Scientist: The target is a DUF317 domain-containing protein, possibly just one domain of it, and the binder is a nanobody aimed at a patch of strands and loops.

Target sequence: MSWASWTTSGVFAGTGGVRTEEAGILSGDLTVHTTWSDGQASVAVQYSGSSDWFTLAGSPVPCPSEEESRAFHQSVVEAVRAGAGATVPPDGTAPAAPPTPAS

Starting nanobody: DVQLVESGGGVVQPGGSLRLSCVASGYAFSSLQFGWYRQAPGKEREKVAHILLSGRTIYADSAKGRFTISRDESKNTVYLQMNSLRPEDTAAYYCRAYLPEEGKYYWGQGTLVTVSS

Predicted complex (target, then binder):
Amino acid sequence: MSWASWTTSGVFAGTGGVRTEEAGILSGDLTVHTTWSDGQASVAVQYSGSSDWFTLAGSPVPCPSEEESRAFHQSVVEAVRAGAGATVPPDGTAPAAPPTPAS
Amino acid sequence: DVQLVESGGGVVQPGGSLRLSCVASGYAFSSLQFGWYRQAPGKEREKVAHILLSGRTIYADSAKGRFTISRDESKNTVYLQMNSLRPEDTAAYYCRAYLPEEGKYYWGQGTLVTVSS
Repeated sequence: MSWASWTTSGVFAGTGGVRTEEAGILSGDLTVHTTWSDGQASVAVQYSGSSDWFTLAGSPVPCPSEEESRAFHQSVVEAVRAGAGATVPPDGTAPAAPPTPAS
Repeated sequence: DVQLVESGGGVVQPGGSLRLSCVASGYAFSSLQFGWYRQAPGKEREKVAHILLSGRTIYADSAKGRFTISRDESKNTVYLQMNSLRPEDTAAYYCRAYLPEEGKYYWGQGTLVTVSS
């Protein structure tokens, strides 16, 4: 029950695009979707007119509150607009290894 | 919550084949986007294949031409067909599901694949 989501459409990725887990670099007209739950925010992107989602590299990140997740979402939108192989903003040192499967 | 159970791992000779299965439950299967990852001892976990909501598939270079990801909605199951197996394919293989509605990722427990003569 305690979760929120933020969506911004029409976000045109800047030169160099954004880095995704599933497909590498994406560019073009993207929809950015941020979901906050359990102290974490995760970010995925989607092309306009597409149903497919791509995980923005470096996601998820710690995010203590819903209000902070709204601000975080805006910073992600700005990063996508900047391009240059963008990943989720700060603490930009995304781990190379996926997390151990949870139970 | 989404639950994922992998099966189909085992020991096989080089050049052999295996089919891995990942049975998903706890959410509508059609709402989930799936992928297979693997992790060999001492190495980082790596992408193997994804099947997206549209049905589009994406493969790591190491898997192209040998592995096929697919899904069967009637069985709530995602498959990884692995052909022409090589010793370097030896790893634990993990199913991952992404649930866009909640922005959450779910992982299975893994199934072990060993390719050796």

What holds the two together?

Colleague: All structures and outcomes here are computed, not measured, and numbering runs sequentially along each chain, not by an antibody scheme. The nanobody's CDR2 meets the target's D52 and F54, while Q33 in CDR1 and Y98 and P100 in CDR3 gather around target W53. Binder R96 forms salt bridges with target E21 and E22.

Scientist: In CDR2, the backbone of binder L53 hydrogen-bonds to target D52. What does L53A do?

Colleague: It is less likely to bind, by the model. Alanine keeps the backbone bond, so the larger side chain may help support the loop.

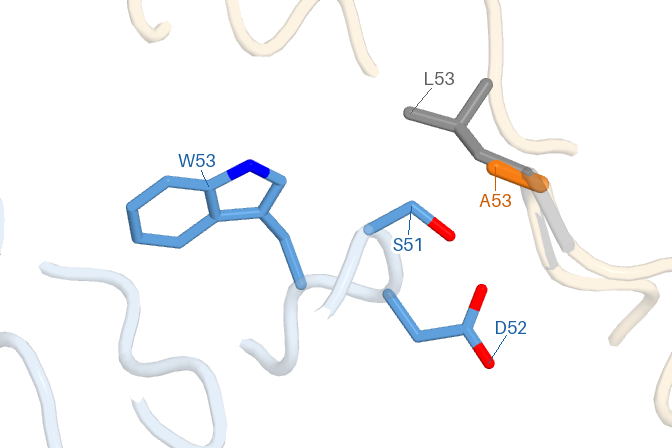
L53A beside target S51, D52 and W53, with the old side chain gray, the new one orange and the target's residues blue. These views use one predicted model apiece and draw its polar contacts as dashes; the discussion ignores those that don't recur across predictions.

Scientist: Binder R56, also in CDR2, only grazes target D52 and F54. What about R56S?

Colleague: That is predicted to be harmless, but no gain, so it isn't kept. Serine still brushes D52, and the positive charge seems dispensable.

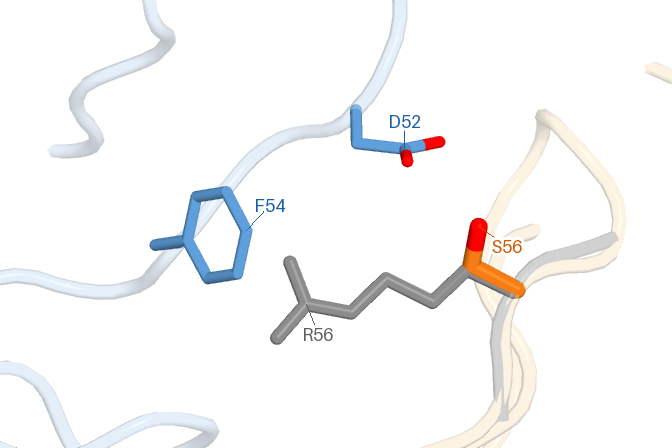
R56S with target D52 and F54.

Scientist: Binder L52 rests against target D52 and F54, and R96 has its salt bridges. How does L52F/R96N fare?

Colleague: It is much less likely to bind, by the model, which cannot place it with confidence. The ring may crowd the site, and asparagine cannot form salt bridges, but the two effects aren't separable.

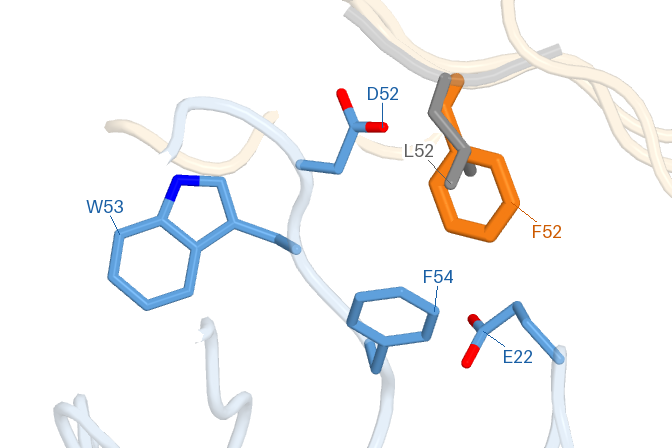
L52F with target E22, D52, W53 and F54.

Scientist: And L52R/R96P, at those same contacts?

Colleague: Predicted to be very harmful, again with no reliable pose. Arginine near target D52 evidently doesn't rescue the pair. Proline removes the charge at 96 and may also distort the base of CDR3.

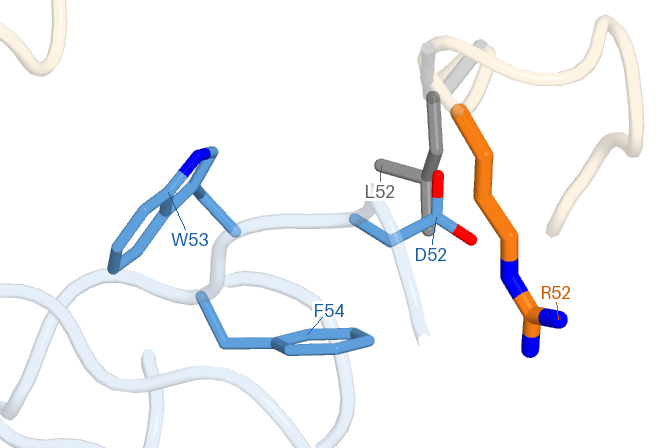
L52R laid onto the earlier design's pose, with target D52, W53 and F54.

Scientist: Y105 in CDR3 lies against target T55 and hydrogen-bonds to it, while L53 has its backbone bond. What about L53S/Y105Q?

Colleague: This mutant is less likely to bind, by the model. S53 keeps its bond and touches target S51, but Q105 makes no lasting contact. Binder R96 trades target E21 for a hydrogen bond to T55, and Y98 leaves target W53. Either substitution could contribute.

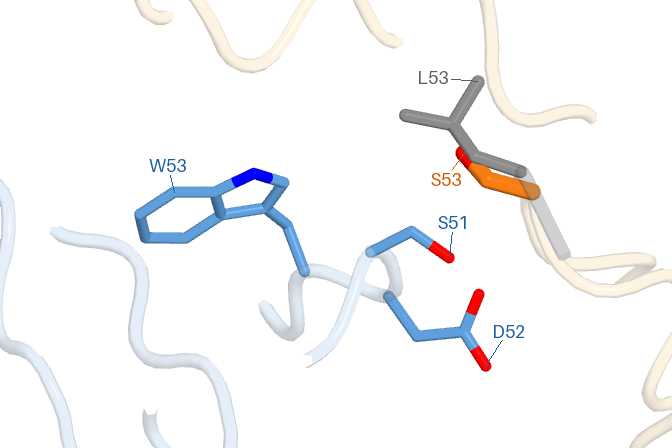
L53S with target S51, D52 and W53.

Scientist: E102 in CDR3 just brushes target T35. What does E102L do?

Colleague: The change is predicted to be helpful, and this mutant becomes the incumbent. The backbone of L102 hydrogen-bonds to target W3. Leucine may suit that aromatic neighbor better than a charged glutamate, letting the loop settle there.

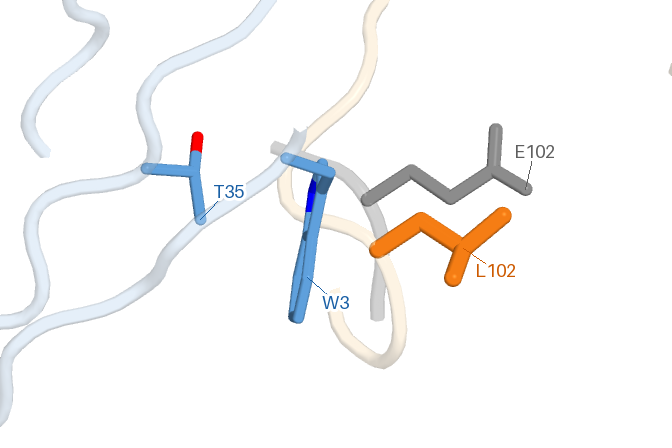
E102L with target W3 and T35.

Scientist: Next door, binder E101 makes only glancing contact with target W3. And E101L?

Colleague: It is less likely to bind than the incumbent, by the model. L101 gains a backbone bond to target H33 and leans on W53. However, binder Y98 loses target A44 and W53, and L102 loses its bond to W3. The new contacts seem to displace more useful ones.

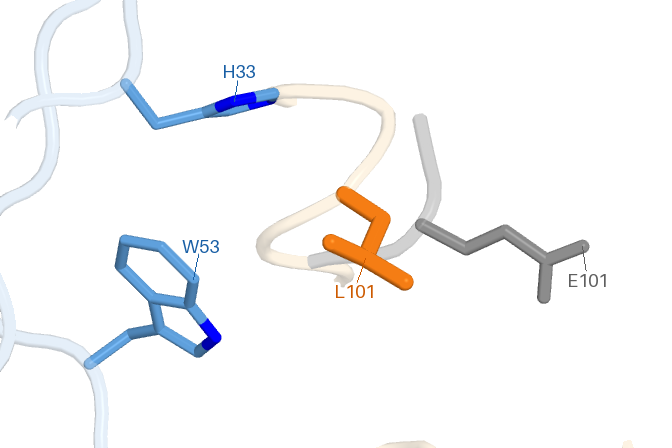
E101L with target H33 and W53.

Scientist: What about Y105H, replacing the tyrosine that touches and bonds to target T55?

Colleague: The prediction is that it's harmful. Histidine still touches T55 but loses the hydrogen bond, perhaps for lack of reach. A new bond from framework K47 to the backbone of target E21 doesn't compensate.

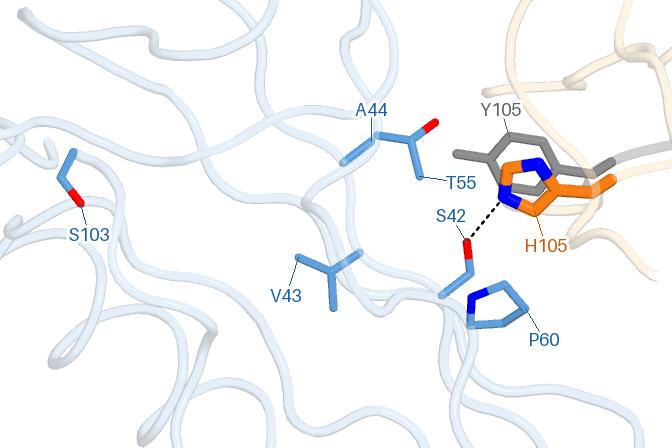
Y105H with target residues including S42, A44 and T55.

Scientist: Binder L53 still offers its backbone to target D52. How does L53F do?

Colleague: It is about as likely to bind, by the model, so the incumbent stays. F53 keeps the bond and adds packing against target S51 and W53, and framework Y37 packs against target E21. There is apparently room for a ring, though no clear reward.

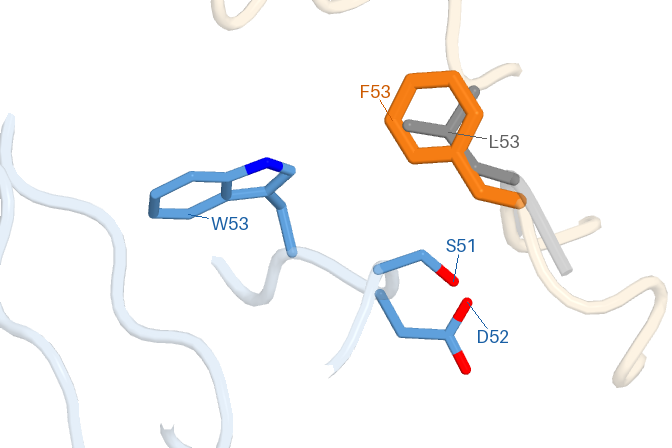
L53F with target S51, D52 and W53.

Scientist: And L53F/E101L, combining that position with the glutamate that grazes target W3?

Colleague: Together they are predicted to be harmless, without gain, and aren't kept. F53 makes the same contacts, while L101 merely brushes W3. It no longer moves onto target W53, which may be why it is tolerated here.

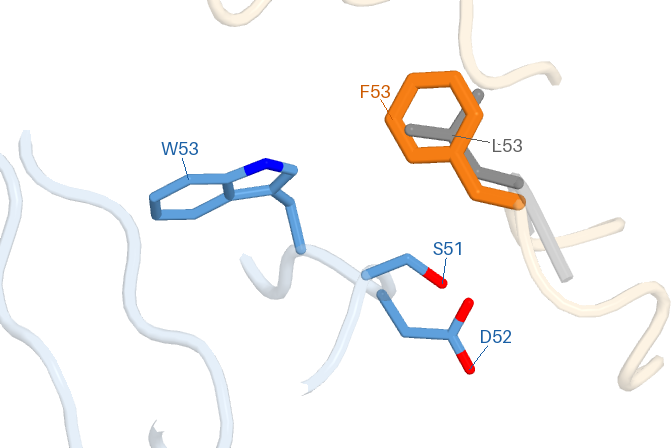
L53F, from the double mutant, with target S51, D52 and W53.

Scientist: Binder S54 bonds to target D52 through both backbone and side chain, and Y98 lies against target A44 and W53. What about S54Y/Y98W?

Colleague: By the model it is far less likely to bind, and no dependable pose emerges. Tyrosine may be too large to reproduce serine's close bonding to D52, but this mutant alone cannot assign blame.

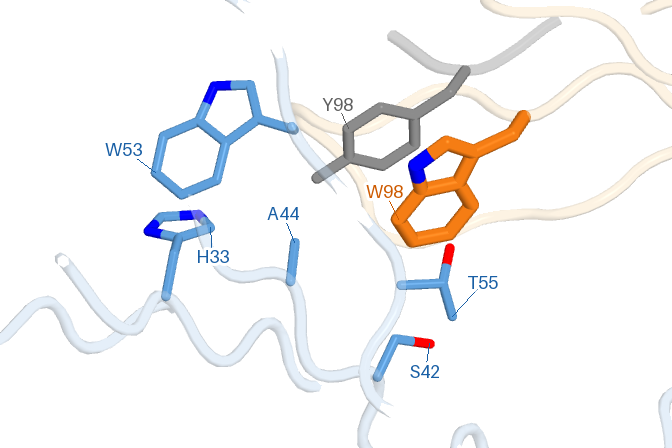
Y98W with target H33, S42, A44, W53 and T55.

Scientist: What about L53F/Y98W, starting from that backbone bond to target D52 and that packing against A44 and W53?

Colleague: It is more likely to bind, by the model, and becomes the incumbent. W98 spans target A44, W53, F54 and T55, and F53 meets S51 and W53. Binder K104 gains a hydrogen bond to target S37, though Q33 stops packing against W53. Since L53F alone was neutral, the broader tryptophan ring probably drives the gain, possibly with help from F53. That also casts suspicion on S54Y in the previous mutant.

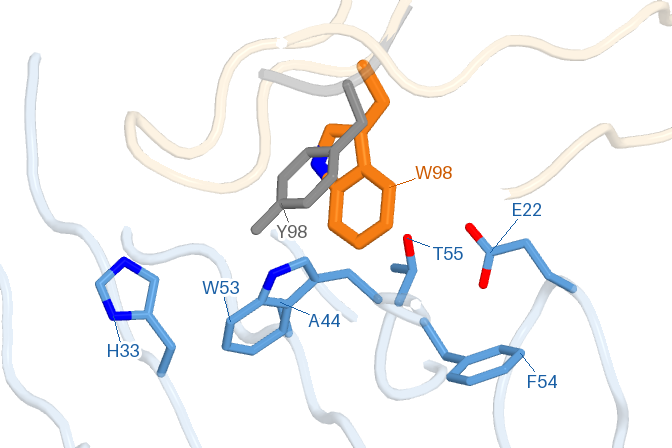
Y98W with target E22, H33, A44, W53, F54 and T55.

Scientist: L99 in CDR3 has no consistent contact with the target. What does L99N do?

Colleague: It is predicted to be helpful and is carried forward. N99 has no consistent contact either, so the contacts don't explain the result.

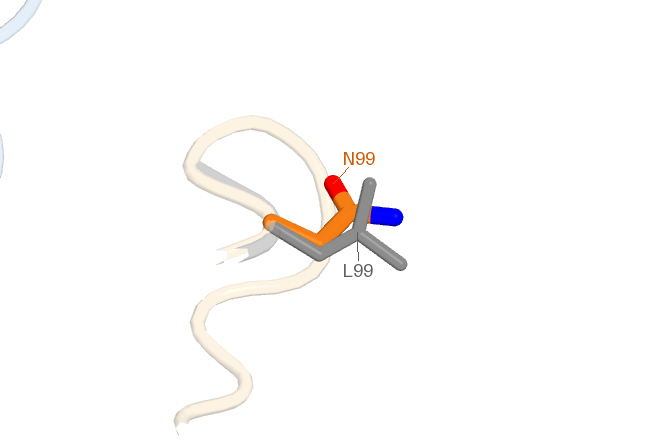
L99N, with no target residue close enough to be drawn.

Scientist: Binder L52 still rests against target D52 and F54. How about L52Y?

Colleague: The model makes it much less likely to bind. Tyrosine touches the same residues, binder K47 meets target E22, and G103 bonds to target S42, but L102 loses its bond to W3. The extra bulk may shift the whole nanobody, consistent with the earlier mutants carrying larger residues at 52.

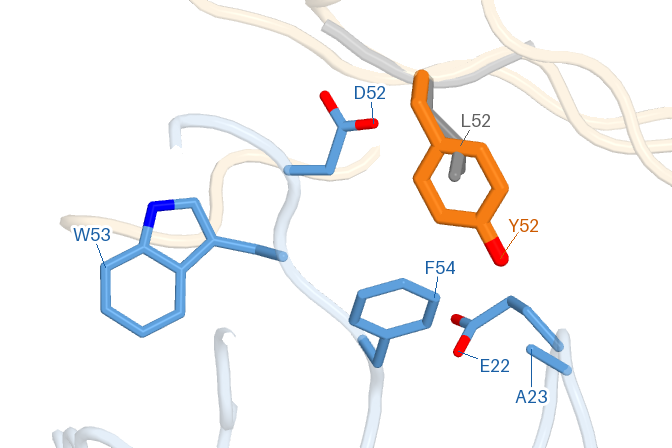
L52Y with target E22, A23, D52, W53 and F54, the old binder laid onto the new pose.

Scientist: Binder Q33 hydrogen-bonds to the backbone of target W53, and the backbone of E101 now bonds to target H33. What about Q33M/E101L?

Colleague: That pair is predicted to be very harmful. M33 only skims target E22 and W53, while L101 lies against H33 and W53 and bonds through its backbone to T35. Binder F53 loses target S51, R96 its salt bridge to E22, and L102 its bond to W3. Methionine cannot replace glutamine's hydrogen bond, but E101L has hurt alone, so both are suspects.

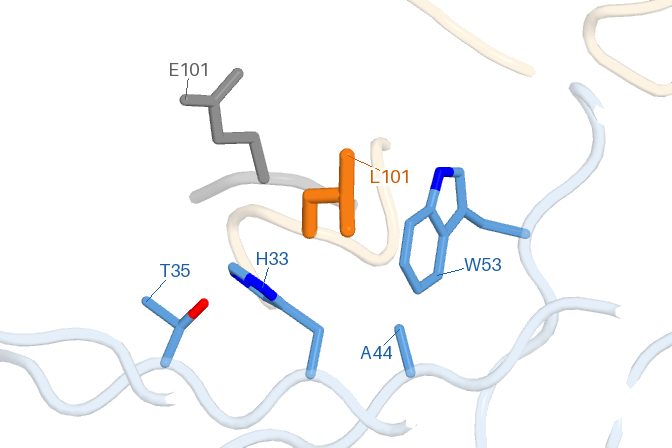
E101L with target H33, T35, A44 and W53, the old binder laid onto the new pose.

Scientist: A28 in CDR1 makes no regular contact, while W98 covers target A44, W53, F54 and T55. And A28T/W98L?

Colleague: It is far less likely to bind, by the model. T28 stays clear, and L98 hardly reaches target W53 and T55. Binder E101, L102 and K104 lose their hydrogen bonds, although G103 bonds to target S42 and Y105 packs against T55. Losing the broad ring is the likelier cause, though it isn't isolated.

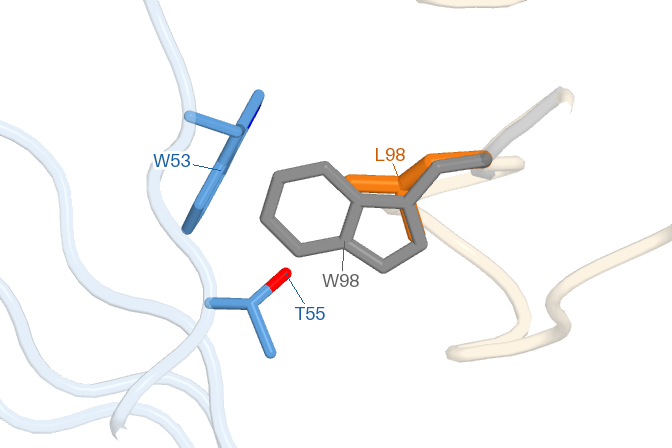
W98L with target W53 and T55, the old binder laid onto the new pose.

Scientist: Binder R96 now pairs with target E22, and L102 both bonds to and lies against target W3. What about R96Y/L102V?

Colleague: The predicted effect is very harmful. Y96 makes no lasting contact, V102 touches W3 without the backbone bond, and K104 loses target S37. The missing charge and the shorter, branched valine could each matter.

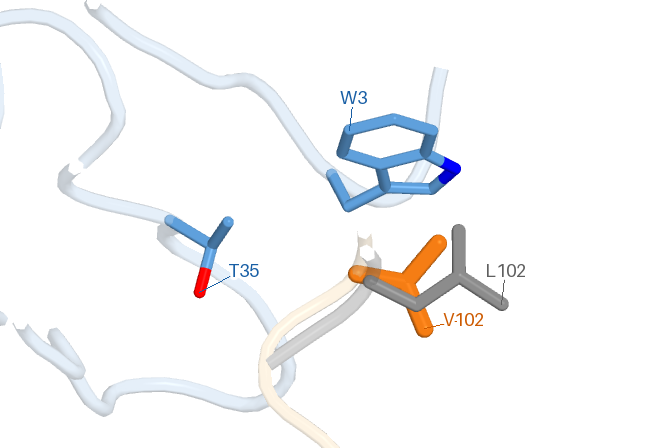
L102V with target W3 and T35.

Scientist: Which design comes out best overall?

Colleague: The one carrying L53F/Y98W/L99N/E102L. By the model it is much more likely to bind than the start, and its predicted interface is confident.

Final nanobody: DVQLVESGGGVVQPGGSLRLSCVASGYAFSSLQFGWYRQAPGKEREKVAHILFSGRTIYADSAKGRFTISRDESKNTVYLQMNSLRPEDTAAYYCRAWNPELGKYYWGQGTLVTVSS

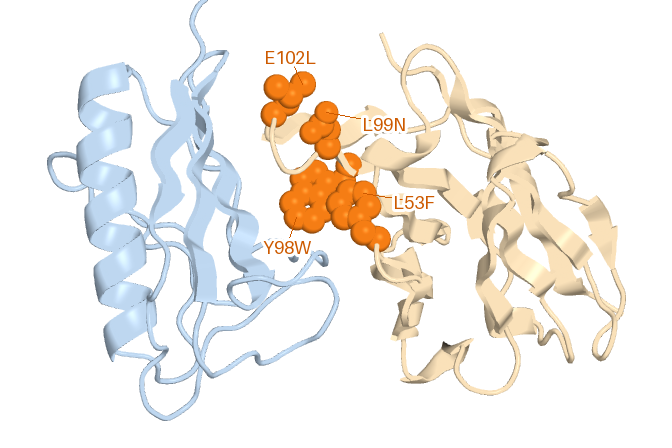
The final complex, with the target pale blue, the binder pale orange and the side chains that differ from the start as orange spheres.

Scientist: So what does this target want from a binder?

Colleague: The predictions favor a broad aromatic ring at binder 98, covering target A44 and W53 through T55, and leucine at 102 beside target W3. In CDR2, they favor leucine at 52, leucine or phenylalanine at 53, and serine at 54 bonding to target D52. Around that packing, the preferred design keeps Q33 bonded to the backbone of target W53, R96 paired with E22, K104 reaching S37 and D38, and Y105 bonded to T55. Asparagine is favored over leucine at 99, for unclear reasons.

The predictions argue against extra bulk at binder 52, alanine at 53 and histidine at 105, and leucine at 101 is neutral at best. Replacing Q33, S54 or R96, or shrinking W98, also looks risky, though that evidence comes only from double mutants.